The target is the recombinase RecA from Nitrososphaerota, possibly a single domain of it, and the binder is a nanobody.

Target sequence: MVLFKNHDNSSKAEIILNLQNILAQNKINSVLYSDSFLKAGFIAKLVEDLKMDVLYLDLDLLYSGYLVSGMLKIPHNLTLFQPTSELLNEMMTKILVNLSTKKSVIIIDSLNGLFNMLNKKKEIGKIVNSYVMLLASIAHSTNSYIVIANMVRFKKEEGWVLSPTGKRLIEAKNGEKILLEKNDQGIILNFLDKNEKFIIPSDSIPL

Starting nanobody: DVQLVESGGGLVQPGGSLRLSCAASESLLRFYPMAWYRQGPGEQRELVAVIRVDGSADYADSVKGRFTISRDNAKNMVYLLMSNLRPEDTAVYYCNRLSPGPWGQGTQVTVSS

Computed backbone of the complex, before any changes:
């Protein structure tokens, strides 16, 4: 599925220094990335700027490496989960209880990681969609936020492409589609449905 | 749900070895990466090793190649095997998930001749 062709659909980019209000409430915020370092930088900045608890489902297993290397400090508001496929249901129950009791941000890093963890199961797309939709429903009940990192790649004739499951999630919830790009100034947040761009300056990114 | 008990510290000569143990609750080991931290005299607490639920590990540069973190889920234990110890490794060692707190008592490791 194609999101858009890679040509200059320029809108003037605006500098953003604080991401506290960037997320759409009670909707799925899809962060689209082709570069894992851009994803990590955005998430690190987002967690730093948020004034609320963050439940971080780290399925790509990269965030803990940044903490051990000293590139990131452990945020005071972060609870980081790393389930195995065997324990995923039990862990999801624990996250859902947390979401039902306190306004929070749940970050799924990444949707691709969730597919990879469940790669031996039949109907993986339905299972992944069910987990995400349940999290989104419970997040709605406490006015919480849900953020999903989705890998994309550029295809020369098709533009940016993501998985069919990602498309269904985005369309069902009317969330934000935020494509991460980079220039010499920093990380570009390209809000695809709003034709709006913001730049997080390089010197404000904790990575 | 913080039930972490560190043990196994002691006095050791440079070049020696120690194995630290962390008794943790089943709920911590099932869902969270676990880590060892240390705090030397007059220093801030630093992260030295992490072990993920899949058994993969990462280390701070200062201990890489000398320390090994491991986990035994059946016994609800996390371990830190420290080899080729140096005076700079002298610290109180703490076990926790990747979290700014709360902290247990820790276990003192002293490396001196």
């Amino acid at each position: 599925m194609v999101l858009f062709k890679n040509h200059d659909n320029s809108s003037k980019a605006e500098i953003i220094l604080n991401l506290q209000n960037i997320l759409a409430q009670n909707k799925i915020n899809s962060v689209l990335y082709s570069d894992s370092f851009l994803k990590a930088g955005f998430i690190a900045k987002l967690v730093e700027d948020l004034k609320m608890d963050v439940l971080y489902l780290d399925l790509d297993l990269l965030y803990s490496g940044y903490l051990v290397s000293g590139m990131l400090k452990i945020p005071h508001n972060l609870t980081l989960f790393q389930p195995t496929s065997e324990l995923l249901n039990e862990m999801m129950t624990k996250i859902l209880v947390n979401l039902s009791t306190k306004k929070s941000v749940i970050i799924i890093d990444s949707l691709n990681g969730l597919f990879n963890m469940l790669n031996k199961k039949k109907e993986i797309g339905k299972i992944v969609n069910s987990y995400v939709m349940l999290l989104a429903s419970i997040a709605h009940s406490t006015n919480s936020y849900i953020v999903i990192a989705n890998m994309v790649r550029f295809k020369k004739e098709e533009g940016w492409v993501l998985s069919p499951t990602g498309k269904r999630l985005i369309e069902a919830k009317n969330g934000e589609k935020i494509l991460l790009e980079k220039n010499d100034q920093g990380i570009i947040l390209n809000f695809l449905d709003k034709n709006e761009k913001f730049i997080i300056p390089s010197d404000s990114i904790p990575l | 749900d913080v039930q972490l008990v560190e043990s196994g510290g002691g006095l050791v000569q440079p070049g020696g070895s120690l194995r630290l143990s962390c008794a943790a609750s089943e709920s911590l080991l099932r869902f969270y990466p676990m880590a060892w931290y240390r705090q030397g005299p007059g220093e801030q607490r630093e992260l030295v090793a992490v072990i993920r639920v899949d058994g993969s590990a990462d280390y701070a540069d200062s201990v890489k190649g000398r320390f090994t973190i491991s986990r035994d889920n059946a016994k609800n234990m996390v371990y830190l095997l420290m080899s080729n110890l140096r005076p700079e490794d002298t610290a109180v060692y703490y076990c926790n998930r990747l979290s700014p707190g709360p902290w247990g008592q820790g276990t003192q490791v002293t490396v001196s001749s």

The site on the target spans a strand (L78 to F81), helical residues including S64, L67, V68, E90, M91 and K94, and loop residues such as I74 and Q82. Numbering is sequential along each chain, not by an antibody scheme. All structures, and all gains and losses in binding, are computed rather than measured. Each variant mutates the parent sequence, the best nanobody so far.

## Variant 1

Is F31Y, in CDR1, predicted to be better, worse or a tie?

Result: Worse. The parent's F31 lies against target E90, M91 and K94 and forms a backbone hydrogen bond with target Q82. The variant has no reliable pose; the added hydroxyl may fit poorly here.

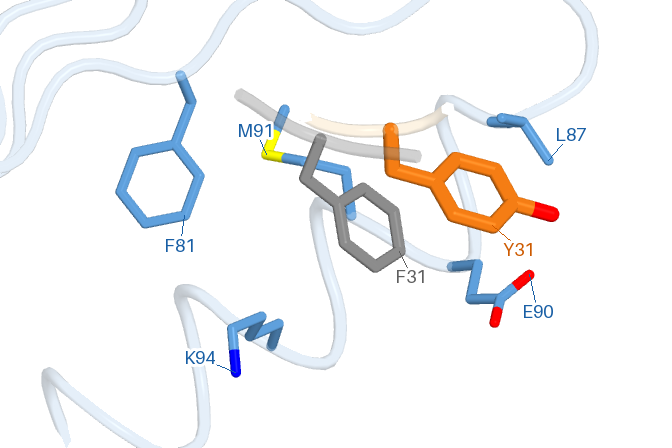
F31Y overlaid on the parent's pose near target F81, L87, E90, M91 and K94, with the old side chain gray, the new orange and the target blue. These views use one predicted model apiece and draw its polar contacts as dashes; some don't hold up in repeat predictions, and the text doesn't count them.

## Variant 2

True or false: P33H, in CDR1, is predicted to cost binding.

Result: True, and heavily. P33 rests against target L80 and Q82. Histidine yields no dependable placement, perhaps because its polar ring is awkward beside the leucine.

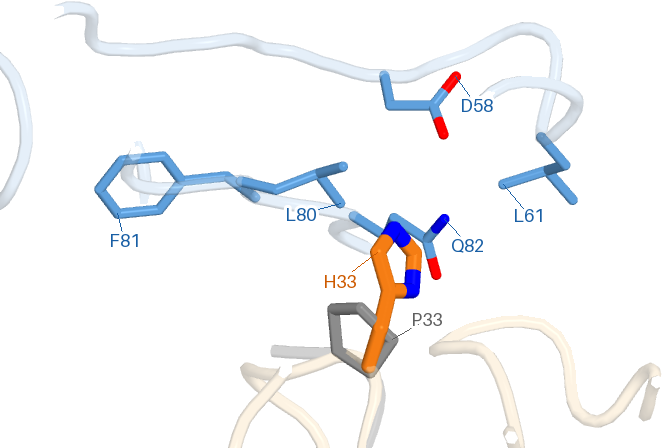
P33H overlaid on the parent's pose near target L61, L80 and Q82.

## Variant 3

Is R52F, in CDR2, predicted to strengthen or weaken binding?

Result: To weaken it greatly. R52 hydrogen-bonds to target S64 and the L61 backbone, and touches Q82. Phenylalanine cannot make these bonds, which may explain why the pose becomes uncertain.

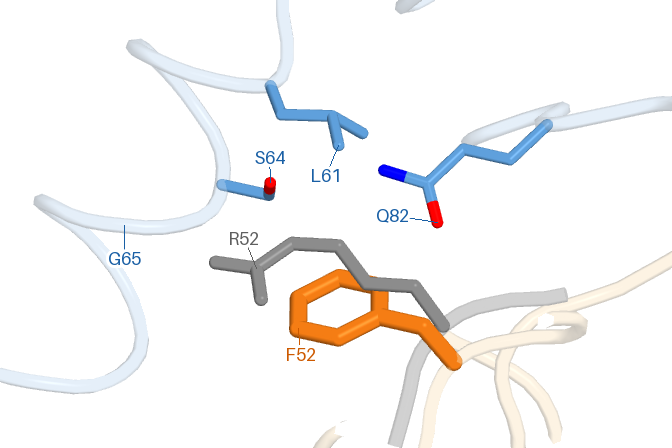
R52F with target L61, S64, G65 and Q82.

## Variant 4

Better, worse or tie: what is the prediction for Y32F, in CDR1?

Result: Much worse. Y32 sits against target T79 and F81. Removing just its hydroxyl leaves no trustworthy pose, a loss those contacts do not explain.

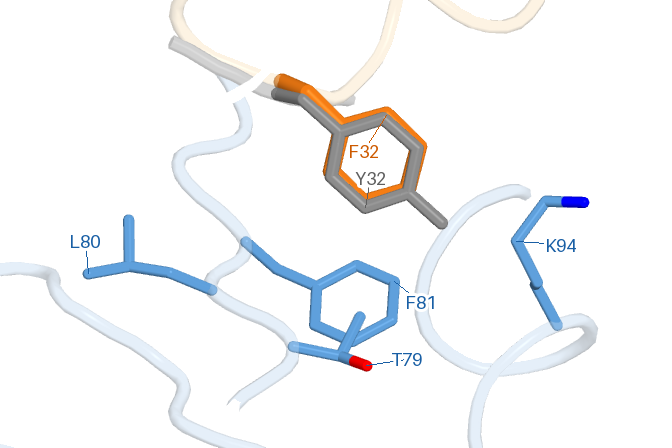
Y32F with target T79, L80, F81 and K94.

## Variant 5

True or false: P33A, in CDR1, would lower predicted binding.

Result: True. The variant cannot be placed with confidence. Alanine probably offers target L80 and Q82 too little surface compared with proline.

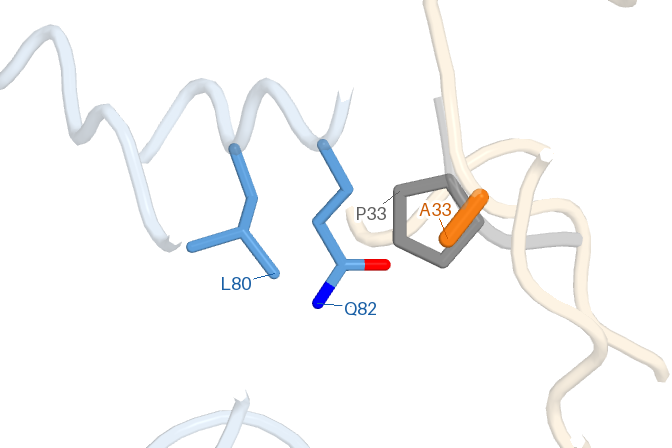
P33A with target L80 and Q82.

## Variant 6

Should D58N, in CDR2, strengthen or weaken modelled binding?

Result: It weakens it sharply in the model. Binder D58 touches target V68. Asparagine keeps the size and drops the charge, yet no reliable pose emerges; that contact does not show why.

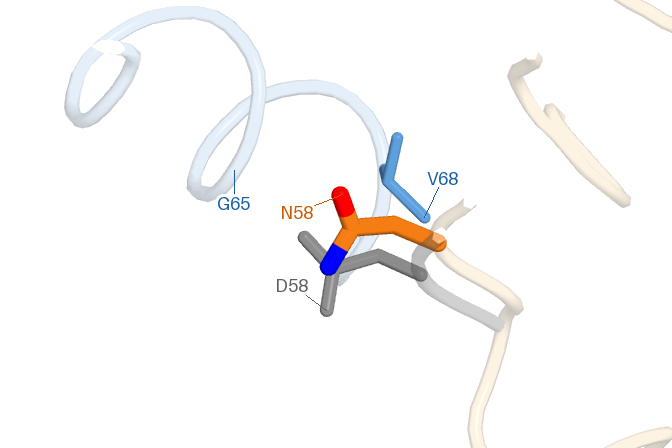
D58N with target G65 and V68.

## Variant 7

Is Y32T/L98F, in CDR1 and CDR3, predicted to be better, worse or a tie?

Result: Far worse. Threonine removes the ring that meets target T79 and F81, while phenylalanine adds bulk where L98 meets target S64 and L67. Either could account for the unsettled pose.

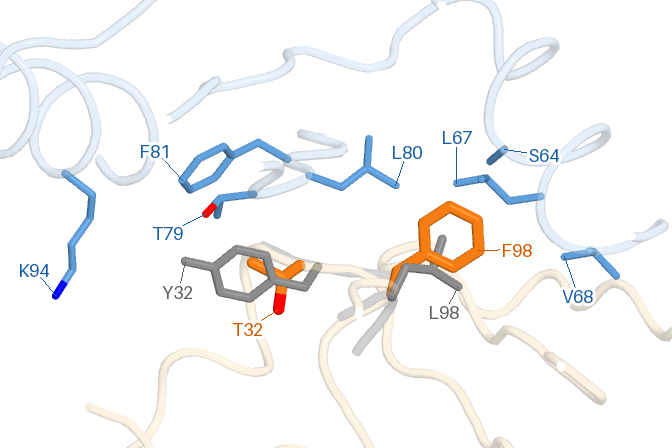
Y32T/L98F with target S64, L67, T79 and F81.

## Variant 8

True or false: Y59E, in CDR2, is expected to cost binding.

Result: False; predicted binding is about the same. Both side chains only graze target V68, so the position appears peripheral. The parent sequence stays.

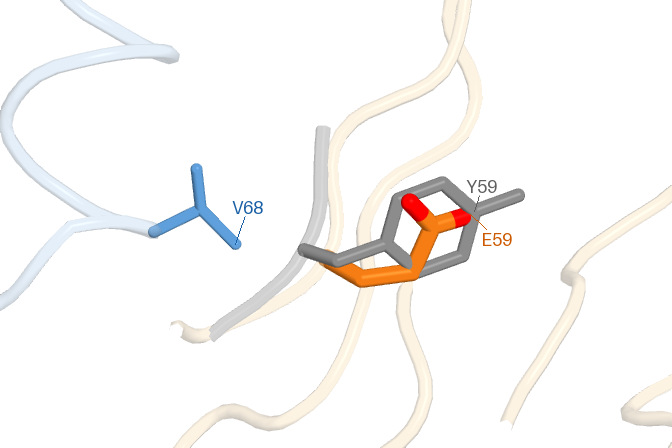
Y59E with target V68.

## Variant 9

Is L98N/S99D, in CDR3, predicted to strengthen or weaken binding?

Result: To weaken it substantially, leaving the pose uncertain. L98 contacts target S64 and L67, and S99 brushes target I74. An amide and a charge may suit this largely nonpolar patch poorly, though their effects cannot be separated.

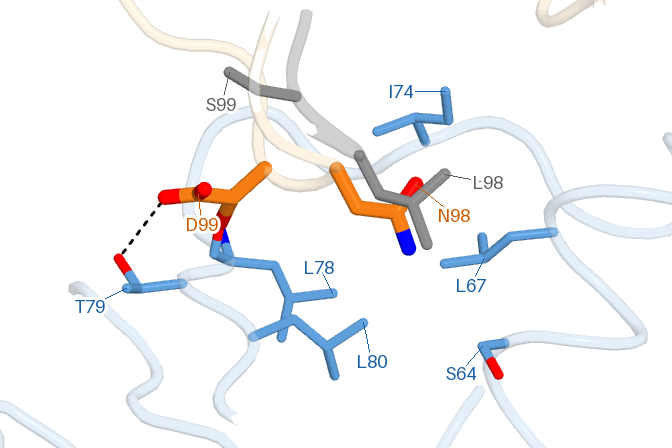
L98N/S99D with target S64, L67, I74 and L78.

## Variant 10

Better, worse or tie: how is D58N/S99P, in CDR2 and CDR3, predicted to fare?

Result: Better, and it becomes the parent sequence. Where serine skimmed target I74, P99 nestles against I74, P75, L78 and L80. N58 still touches target V68, while binder Y37 and P100 lose their contacts with target I74 and H76. Since D58N alone fared badly, proline appears to make the difference, plausibly by covering nonpolar surface and stiffening the loop.

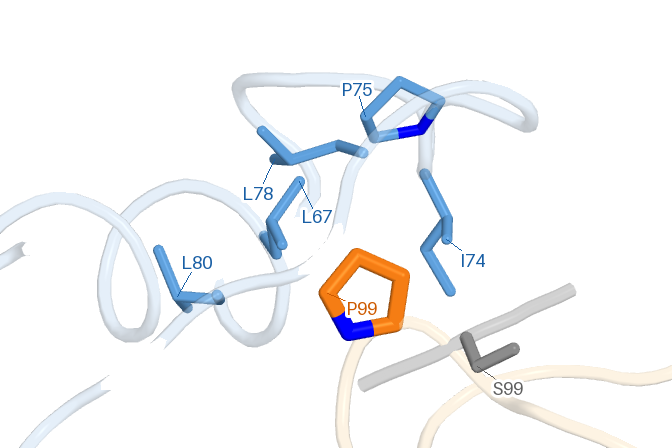
S99P with target L67, I74, P75, L78 and L80.

## Variant 11

True or false: R52N, in CDR2, would reduce this parent's predicted binding.

Result: True, by a wide margin. Here R52 lies against target L61 and Q82 and hydrogen-bonds to S64. Asparagine gives no dependable pose and may be too short to replace those contacts.

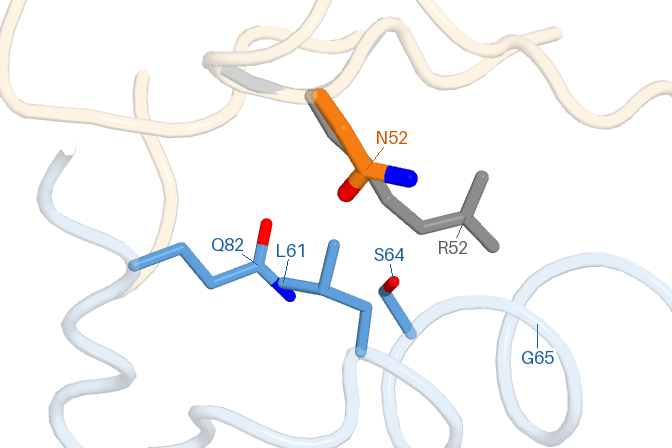
R52N overlaid on the parent's pose near target L61, S64 and Q82.

## Variant 12

Is F31W/L98I, in CDR1 and CDR3, expected to strengthen or weaken binding?

Result: A large predicted weakening, with no reliable placement. Tryptophan may crowd the helix around target M91, or isoleucine's branching may disturb the fit L98 has with target S64, L67 and I74. Neither mutation can be singled out.

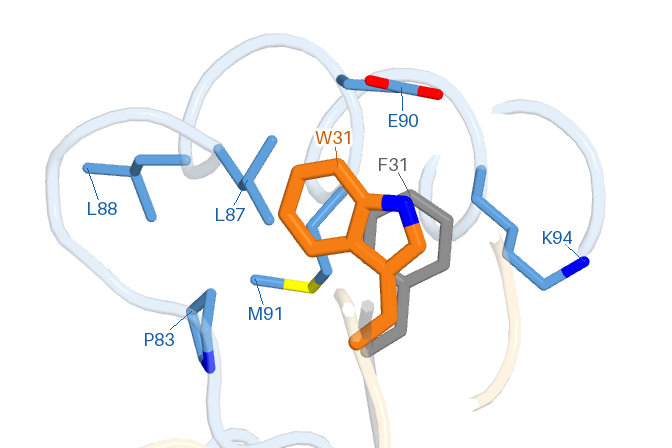
F31W overlaid on the parent's pose near target L87, E90, M91 and K94.

## Variant 13

Is F31T, in CDR1, predicted to be better, worse or a tie?

Result: Much worse, and the pose is doubtful. Threonine probably cannot cover target E90, M91 and K94 as the ring does. Together with F31Y, this suggests a close fit for phenylalanine.

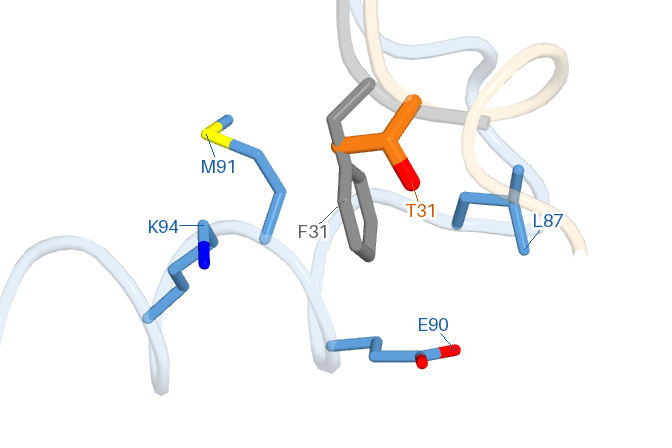
F31T overlaid on the parent's pose near target L87, E90, M91 and K94.

## Variant 14

True or false: P33I, in CDR1, is predicted to cost binding.

Result: False; predicted binding rises greatly, and this becomes the parent sequence. I33 keeps proline's contacts with target L80 and Q82 and also reaches V68. It seems to fill a nonpolar space that alanine underfills and histidine suits poorly.

Other contacts shift too. Binder V53 gains a backbone hydrogen bond to target Q82, and binder L98 reaches target V68. Binder L47, R52 and P99 no longer rest against target V68, L61 and L80, respectively.

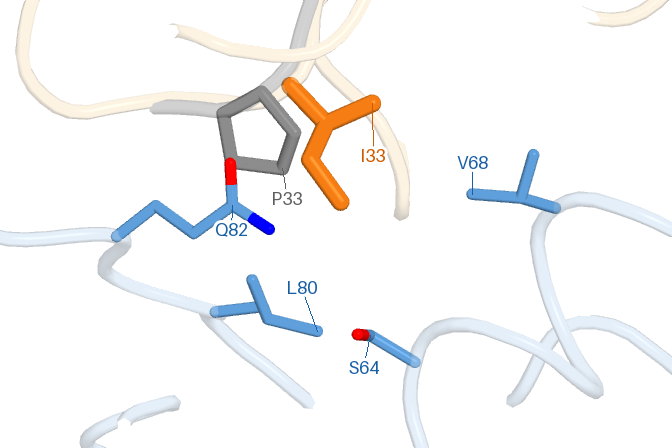
P33I with target S64, V68, L80 and Q82.

## Variant 15

With I33 present, is R52N, in CDR2, predicted to strengthen or weaken binding?

Result: To strengthen it, giving a new parent sequence. Arginine's hydrogen bond to target S64 is replaced by N52 touching and hydrogen-bonding to target Q82. Only P33I distinguishes this from variant 11. Isoleucine may secure the pose enough to make arginine's reach unnecessary.

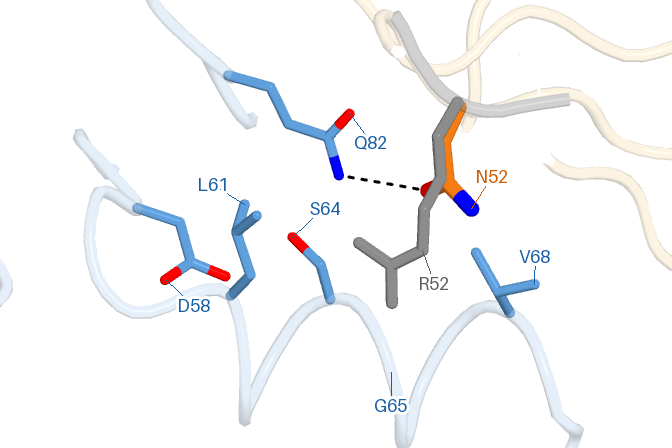
R52N with target L61, S64, V68 and Q82.

## Variant 16

Better, worse or tie: what is predicted for Y32F/N58D, in CDR1 and CDR2?

Result: Far worse. F32 keeps target T79 and F81 and adds L80. Binder D58 still touches target V68 but loses asparagine's hydrogen bond to its backbone, consistent with aspartate lacking a side-chain donor. Binder R97 also loses a hydrogen bond to the target L78 backbone, and P99 loses target L67. Y32F was harmful alone earlier, so the blame cannot be pinned on N58D.

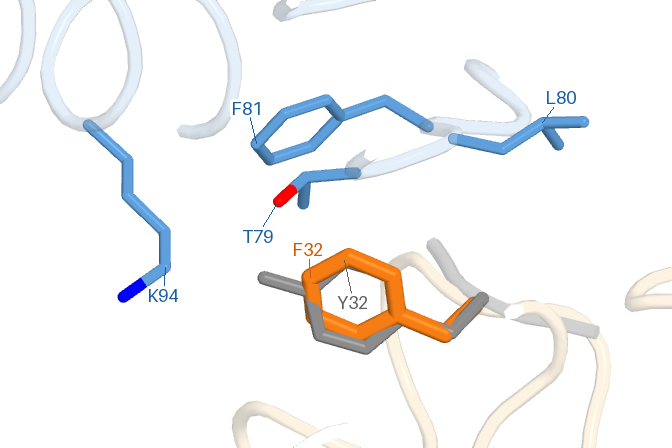
Y32F with target T79, L80, F81 and K94.

## The resulting design

The best design is variant 15, carrying P33I/R52N/D58N/S99P. It has a confidently modelled interface and is predicted to bind far better than the starting nanobody.

Final sequence: DVQLVESGGGLVQPGGSLRLSCAASESLLRFYIMAWYRQGPGEQRELVAVINVDGSANYADSVKGRFTISRDNAKNMVYLLMSNLRPEDTAVYYCNRLPPGPWGQGTQVTVSS

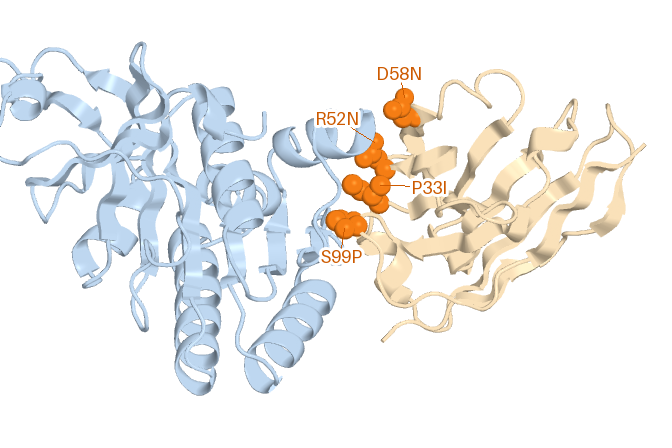
The final complex, with the target pale blue, the binder pale orange and the mutated side chains as orange spheres.

The predictions favor a binder that covers the target's nonpolar patch closely: isoleucine at 33 against target V68 and L80, leucine at 98 against L67, V68 and I74, and proline at 99 against I74, P75 and L78. They favor keeping binder F31 against target F81, L87 and M91, and binder Y32 beside target T79 and F81.

Polar contacts complete the modelled interface. Target Q82 hydrogen-bonds with binder N52 and the backbones of binder F31 and V53. Binder N58 bonds to the target V68 backbone, R97 to target T79 and the L78 backbone, and R30 forms a salt bridge with target E90.

The predictions argue against the tested replacements for binder F31 and Y32, alanine or histidine at 33, phenylalanine at 52, and the polar pair N98/D99. They support the asparagines only in context: N52 with I33, and N58 with P99.